Engineer: This site on a ferrous iron transporter FeoA-like domain-containing protein from Chloroflexota mixes greasy side chains, charges and exposed backbone. A binder must cover the grease without stranding polar groups away from water.

The target is: MIPVAVMNLSMAASGEKVRMVSIQGGHELRKRLADLGLNIGEEVYVIQVACDGPMLLGVKDSRLAIGRGMAHKIMVEPA

The starting 81-residue minibinder is: MIRIELGKGEKGIAGRAILQAIKEYGLENKVTISEENNDENDHDDDDSFTVLFKKSISEEKYIEAFNRIVELMKELKKEEQ

Here is the predicted structure of the unmutated complex.
């Protein structure tokens, strides 16, 4: 049984800082996310989470609004 | 520079909300839109999108644009009933 430290990015709350663990998808998805600054091991700051809607993230010097469907594919751990 | 990638394209609810918000904030000249990789959209909903804001607007503006997108998505979902 895996401890509950790893979760979908969509489960993170506003104000949390998380670290990317894995991406649930193919090579093209991983490449697209890497182009956005979302690489494995990268820290992501959750700025806002809309109820049943998109999330606003901080990644390095960038800000990223991401839909829940995309966020569901990204696994993270507390940073 | 604002990079937008849409899972269901510009006709989907998320796409329409995002583009309307960009227009309202006068950001059209800073936007790149891509609609390519449907194989990563493993669910058929409108939530497979990203909007990347790179050093183009203030922090307060990021939050305002995000909140507007959320509002517009809710409004458009109601209209599709």
């Amino acid at each position: 049984m895996i401890p509950v430290a790893v979760m979908n990015l969509s489960m993170a709350a506003s104000g949390e800082k998380v670290r990317m663990v894995s991406i649930q998808g193919g090579h093209e998805l991983r490449k697209r996310l890497a182009d956005l600054g979302l690489n494995i091991g990268e820290e992501v700051y959750v700025i806002q989470v809309a109820c049943d809607g998109p999330m606003l993230l901080g990644v390095k010097d960038s800000r990223l609004a991401i839909g829940r469907g995309m966020a569901h594919k990204i696994m993270v751990e507390p940073a | 520079m604002i990079r937008i990638e849409l899972g269901k394209g510009e006709k989907g609810i998320a796409g329409r909300a995002i583009l309307q918000a960009i227009k309202e904030y006068g950001l059209e000249n800073k936007v790149t839109i891509s609609e390519e990789n449907n194989d990563e959209n493993d669910h058929d909903d409108d939530d497979s999108f990203t909007v990347l804001f790179k050093k183009s607007i203030s922090e307060e503006k990021y939050i305002e644009a995000f909140n507007r997108i959320v509002e517009l998505m809710k409004e458009l979902k109601k209209e599709e009933q």

Analyst: All structures and binding effects here are computed estimates, untested by experiment. Each candidate is compared with the baseline, the best design so far.

Engineer: Does E to D at position 40 make a stronger binder?

Analyst: No, it is predicted to bind about as well. The shorter loop residue gives up packing against target E28 and only grazes target K73. The baseline stays.

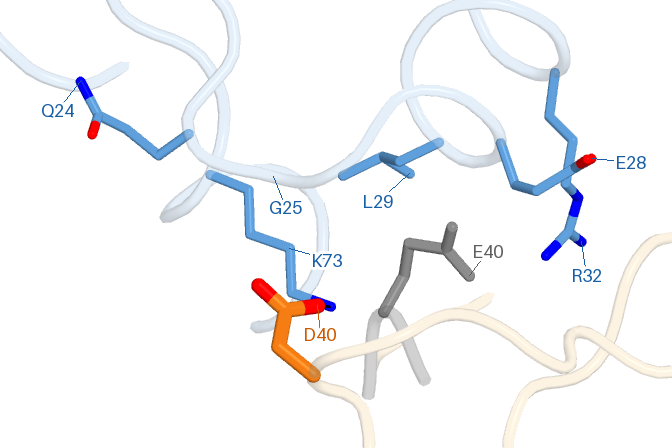
E to D at position 40, with the old side chain gray, the new one orange, and target residues including E28 and K73 blue. Here and below, any dashes link polar atoms that lie close in one sampled model; some don't hold up in repeat predictions, and the text doesn't count them.

Engineer: Is E to F at position 5, with D to F at position 44, an improvement?

Analyst: Yes, a large predicted improvement. Strand position 5 trades a salt bridge with target R32 for packing against R32 and M70. Loop position 44, previously without a steady partner, meets target L29 and M70. The rings plausibly bury a shared greasy patch, though neither earns separate credit. Both enter the baseline.

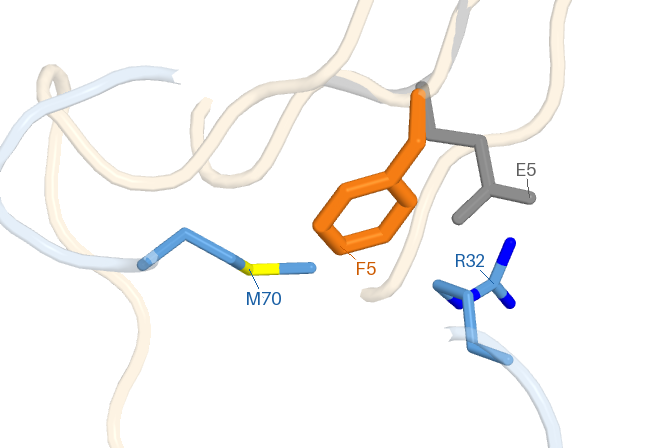
E to F at position 5, with target R32 and M70.

Engineer: Do S to E at position 34 and K to Y at position 55 make the binder less effective?

Analyst: No, more effective in the prediction. Strand position 34 loses its hydrogen bond to target R32, while binder E35 gains a backbone bond to that arginine and binder E36 loses its salt bridge. Loop residue Y55 keeps packing against target D61 and adds a hydrogen bond. This mixed exchange leaves the cause unclear. Both changes carry forward.

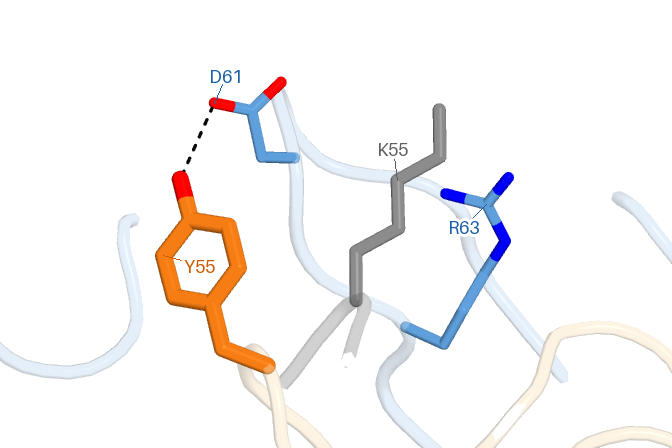
K to Y at position 55, with target D61 and R63.

Engineer: Is K to D at position 54 going to make binding worse?

Analyst: No, predicted binding is better, and the change joins the baseline. Either loop residue only brushes the target around S62, so direct contacts explain little. Elsewhere, binder D42 gains contacts with target G26 and E28, while binder E59 loses its salt bridge to target R63.

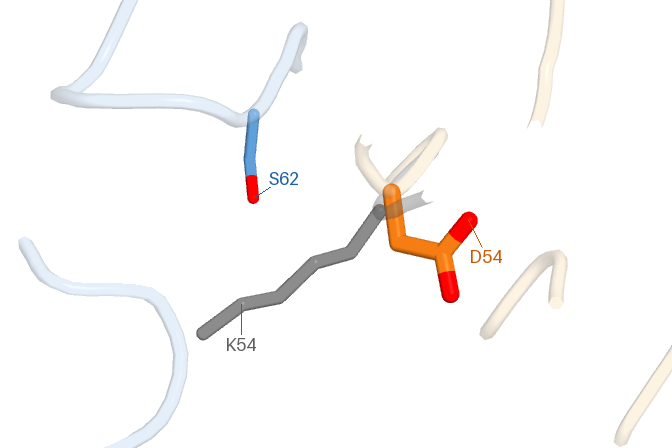
K to D at position 54, with target S62.

Engineer: How would you tag D to P at position 42: better, worse or tie?

Analyst: Worse, as modeled. Binder D42 hydrogen-bonds to the backbone of target G26, E28 and L29, whereas proline makes no lasting contact. Its ring lacks hydrogen-bonding groups and may also constrain the loop. D42 stays.

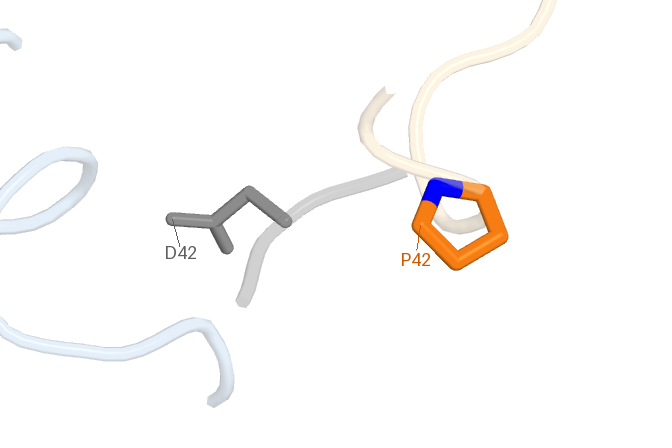
D to P at position 42, with the old binder overlaid on the new pose and no target residue near enough to draw.

Engineer: Should I expect F to Y at position 5, with D to I at position 47, to leave binding intact or alter it?

Analyst: Expect it to become far worse, so neither is kept. Y5 leaves target R32 and M70 for L36. Loop residue I47 rests against target G69, without the former backbone bonds to R68 and G69. The added hydroxyl or isoleucine's branching could be responsible.

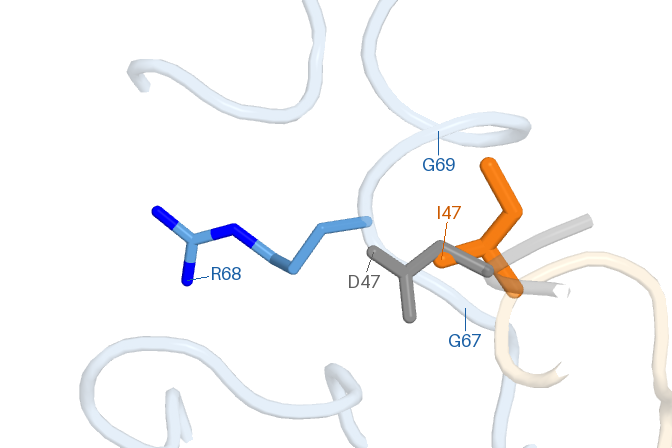
D to I at position 47, with target G67, R68 and G69.

Engineer: Does E to N at position 36, with D to E at position 47, give a stronger binder?

Analyst: No, predicted binding is similar, and the baseline holds. Loop position 36 loses both attraction to target R32 and repulsion from target E28, which may cancel. E47 keeps the backbone bonds and adds one to target M70.

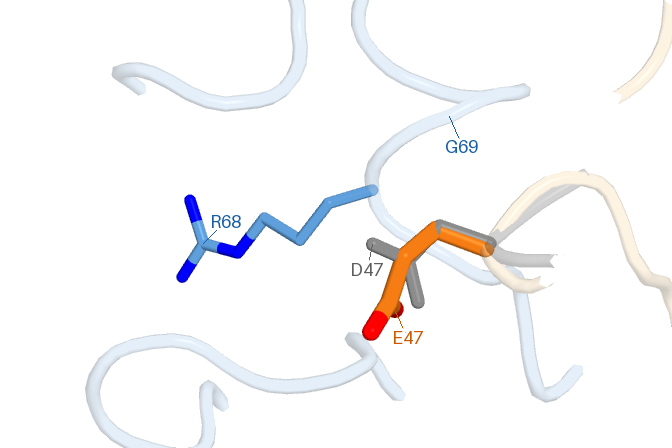
D to E at position 47, with target R68 and G69.

Engineer: Do D to L at position 42 and T to V at position 50 improve binding?

Analyst: No, this candidate is a predicted regression and is dropped. L42 loses the hydrogen bonds to the target backbone, while strand residue V50 retains threonine's packing against target L36, L64, I66 and M70. Given the proline result, position 42 is the likelier cause.

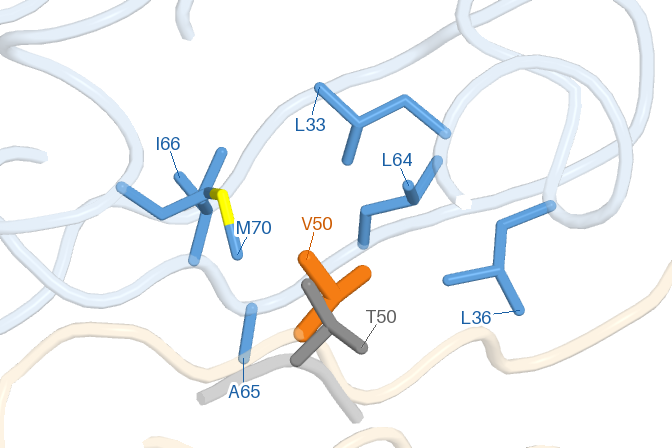
T to V at position 50, with target residues including L36, L64, I66 and M70.

Engineer: Does Y to R at position 62 render the binder less effective?

Analyst: Yes, far less effective by prediction. Helix residue Y62 lies against target L56 and R63 and hydrogen-bonds to R63. Arginine loses that bond and the L56 contact, and probably repels R63. Binder E59 regains its salt bridge there, apparently without compensating. Y62 stays.

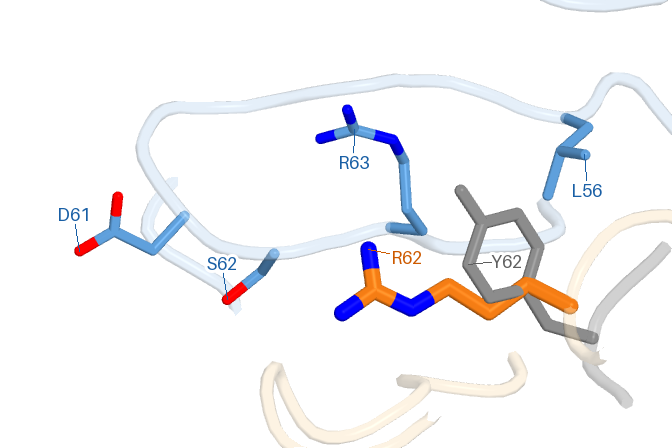
Y to R at position 62, with target L56, D61, S62 and R63.

Engineer: Will a candidate with D to E at position 47 and Y to K at position 55 bind worse?

Analyst: No, about equally in the model, leaving the baseline unchanged. E47 again adds a backbone bond to target M70, and K55 packs against target D61, which Y55 only skims in this baseline. Tyrosine therefore seems dispensable here.

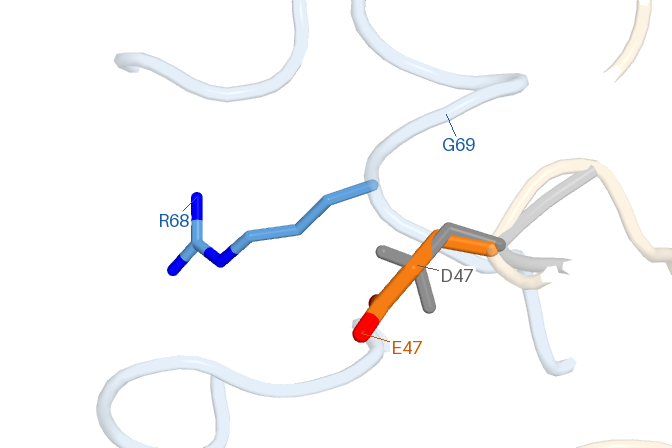
D to E at position 47, beside target R68 and G69.

Engineer: Better, worse or tie for V to N at position 51 with F to W at position 53?

Analyst: Far worse, by prediction, and neither is kept. Binder V51 and F53 pair through their backbones with target A65 and R63. The candidate has no reliable modeled placement, so explanations are tentative: asparagine suits strands less than valine, and tryptophan may be too bulky.

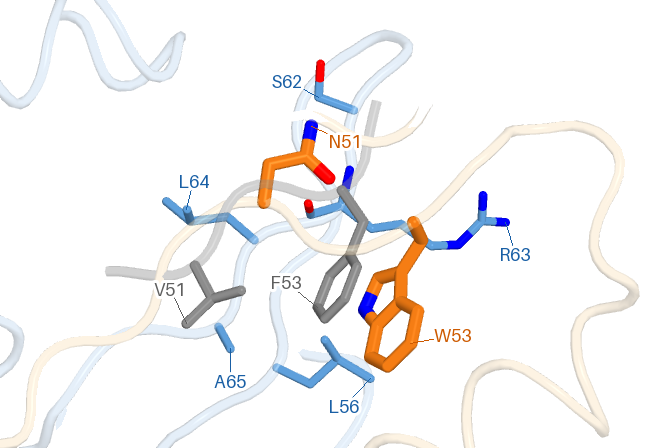
V to N at position 51 and F to W at position 53, with target residues including R63 and A65.

Engineer: Should E to D at position 36, with F to Y at position 53, leave binding intact?

Analyst: Expect it to worsen, so the baseline stands. D36 loses the salt bridge to target R32 yet remains near negative target E28. Y53 keeps its contacts with target R63, but binder Y62 loses its hydrogen bond there. Either change could contribute.

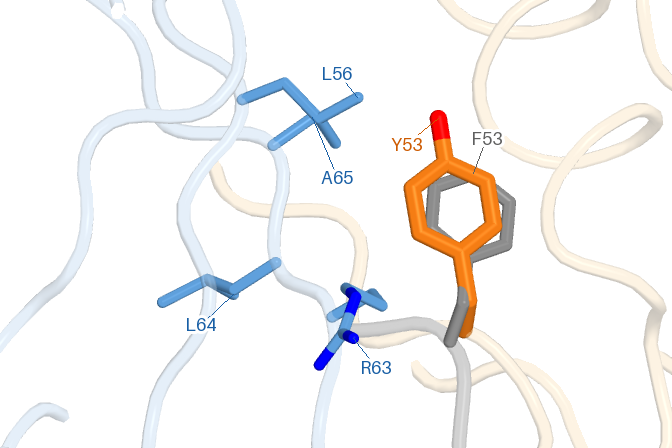
F to Y at position 53, with target L56, R63, L64 and A65.

Engineer: Is the binder stronger with F to Y at position 49 and Y to R at position 55?

Analyst: No, it is computed to bind about as well. Strand residue Y49 preserves the contacts with target P54, I66 and G67. R55 forms a salt bridge with target D61, while binder F44 loses target M70. Neither change is adopted.

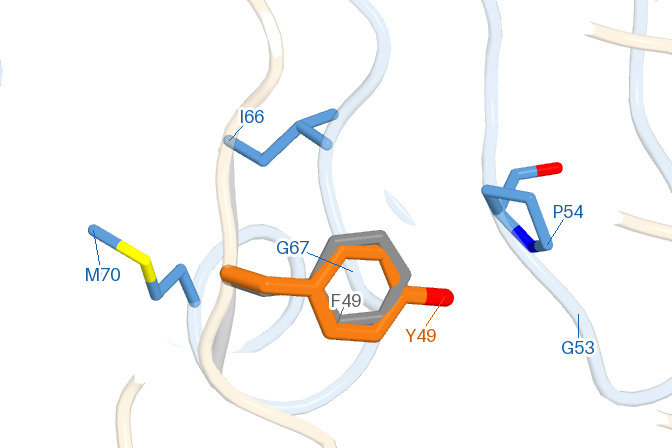
F to Y at position 49, with target residues including P54, I66 and G67.

Engineer: Is D to L at position 47 an improvement?

Analyst: No, predicted binding is neither better nor worse, so D47 stays. Leucine keeps the backbone bonds to target R68 and G69 and adds one to M70. Backbone geometry seems to matter more here than charge.

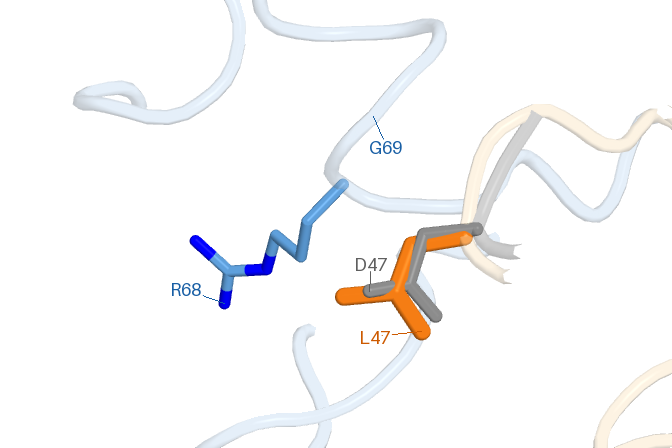
D to L at position 47, with target R68 and G69.

Engineer: Does F to Y at position 66 make the binder less effective?

Analyst: No, equally effective as modeled. This helix ring still covers target Q48, P54, M55 and L56, exchanging contact with A65 for hydrogen bonds to the backbone of A50 and P54. Those may merely repay the cost of taking the hydroxyl out of water. F66 stays.

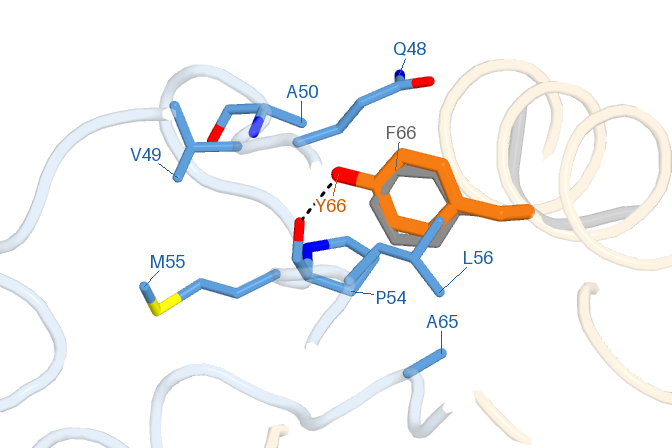
F to Y at position 66, with target residues including Q48, A50, P54 and L56.

Engineer: Are R to N at position 3 and F to A at position 44 going to worsen binding?

Analyst: Yes, the prediction is worse, and both are dropped. Strand position 3 loses only glancing contacts with target D35 and L36, while A44 loses the packing against target L29 and M70. The missing ring is the likelier cause, though it is not isolated.

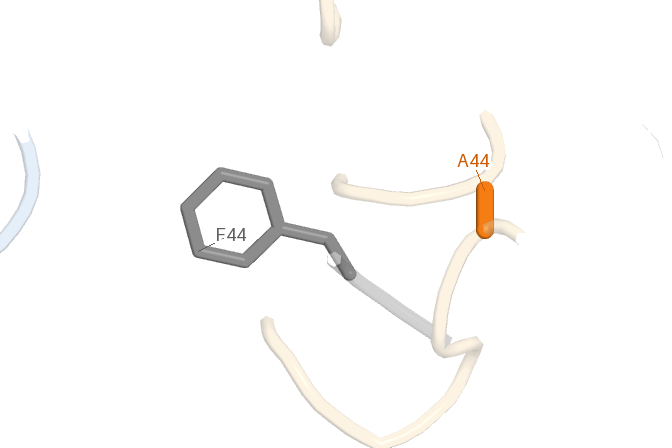
F to A at position 44, with the old binder overlaid on the new pose and no target residue near enough to draw.

Engineer: Which tag fits N to H at position 41 with F to V at position 66: better, worse or tie?

Analyst: Worse, by a large predicted margin. Loop position 41 grazes target G26 either way, but V66 scarcely reaches the surface that F66 covers, and binder M73 loses target P54. An underfilled interface is the probable reason. Neither change is kept.

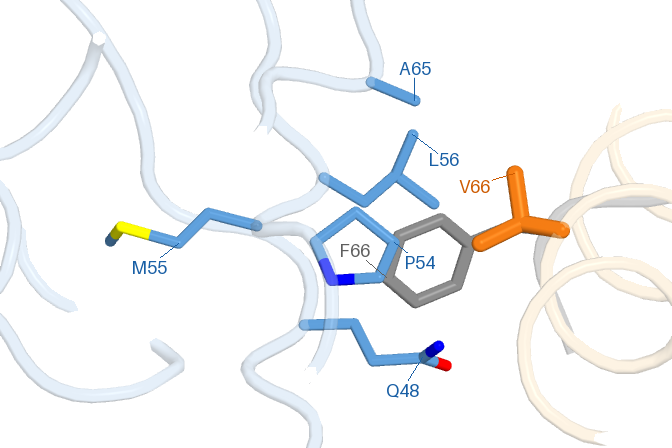
F to V at position 66, with target Q48, P54, M55, L56 and A65.

Engineer: Which design comes out best overall?

Analyst: The one carrying F5, E34, F44, D54 and Y55. It is predicted to bind far better than the start, with a confidently modeled interface.

Its sequence is: MIRIFLGKGEKGIAGRAILQAIKEYGLENKVTIEEENNDENDHFDDDSFTVLFDYSISEEKYIEAFNRIVELMKELKKEEQ

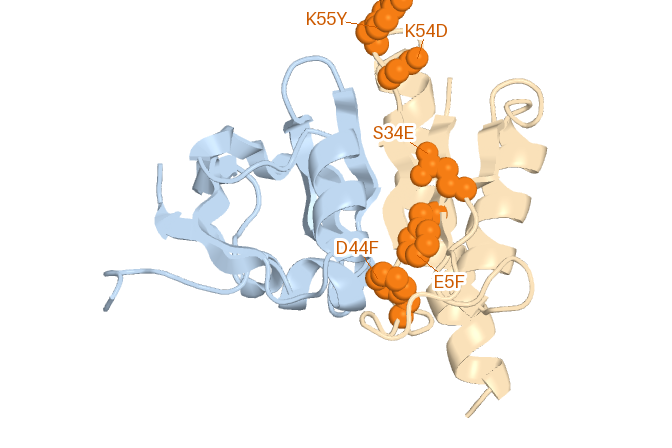
The final complex, with the target pale blue, the binder pale orange, and side chains that differ from the start as orange spheres.

Engineer: What does this target want from a binder?

Analyst: The predictions favor a strand whose backbone at F49, V51 and F53 pairs with target G67, A65 and R63, with aromatic rings around it. These are phenylalanines at binder positions 5 and 44 near target M70, tyrosine at 62 against target L56 and R63, and phenylalanine or tyrosine at 66 over target P54. They also favor binder D42 facing the target backbone, although some of its contacts vanish in tied candidates. Binder E34 and E36 both form salt bridges with target R32 in the final model.

Binder position 55 tolerates lysine or arginine, and 47 tolerates substitutions that preserve its backbone bonds. The predictions disfavor arginine at 62 and proline at 42. Less certainly, because the changes come in pairs, they disfavor shrinking the rings at 44 or 66, adding hydroxyls at 5 or 53, leucine at 42, and asparagine at 51 together with tryptophan at 53.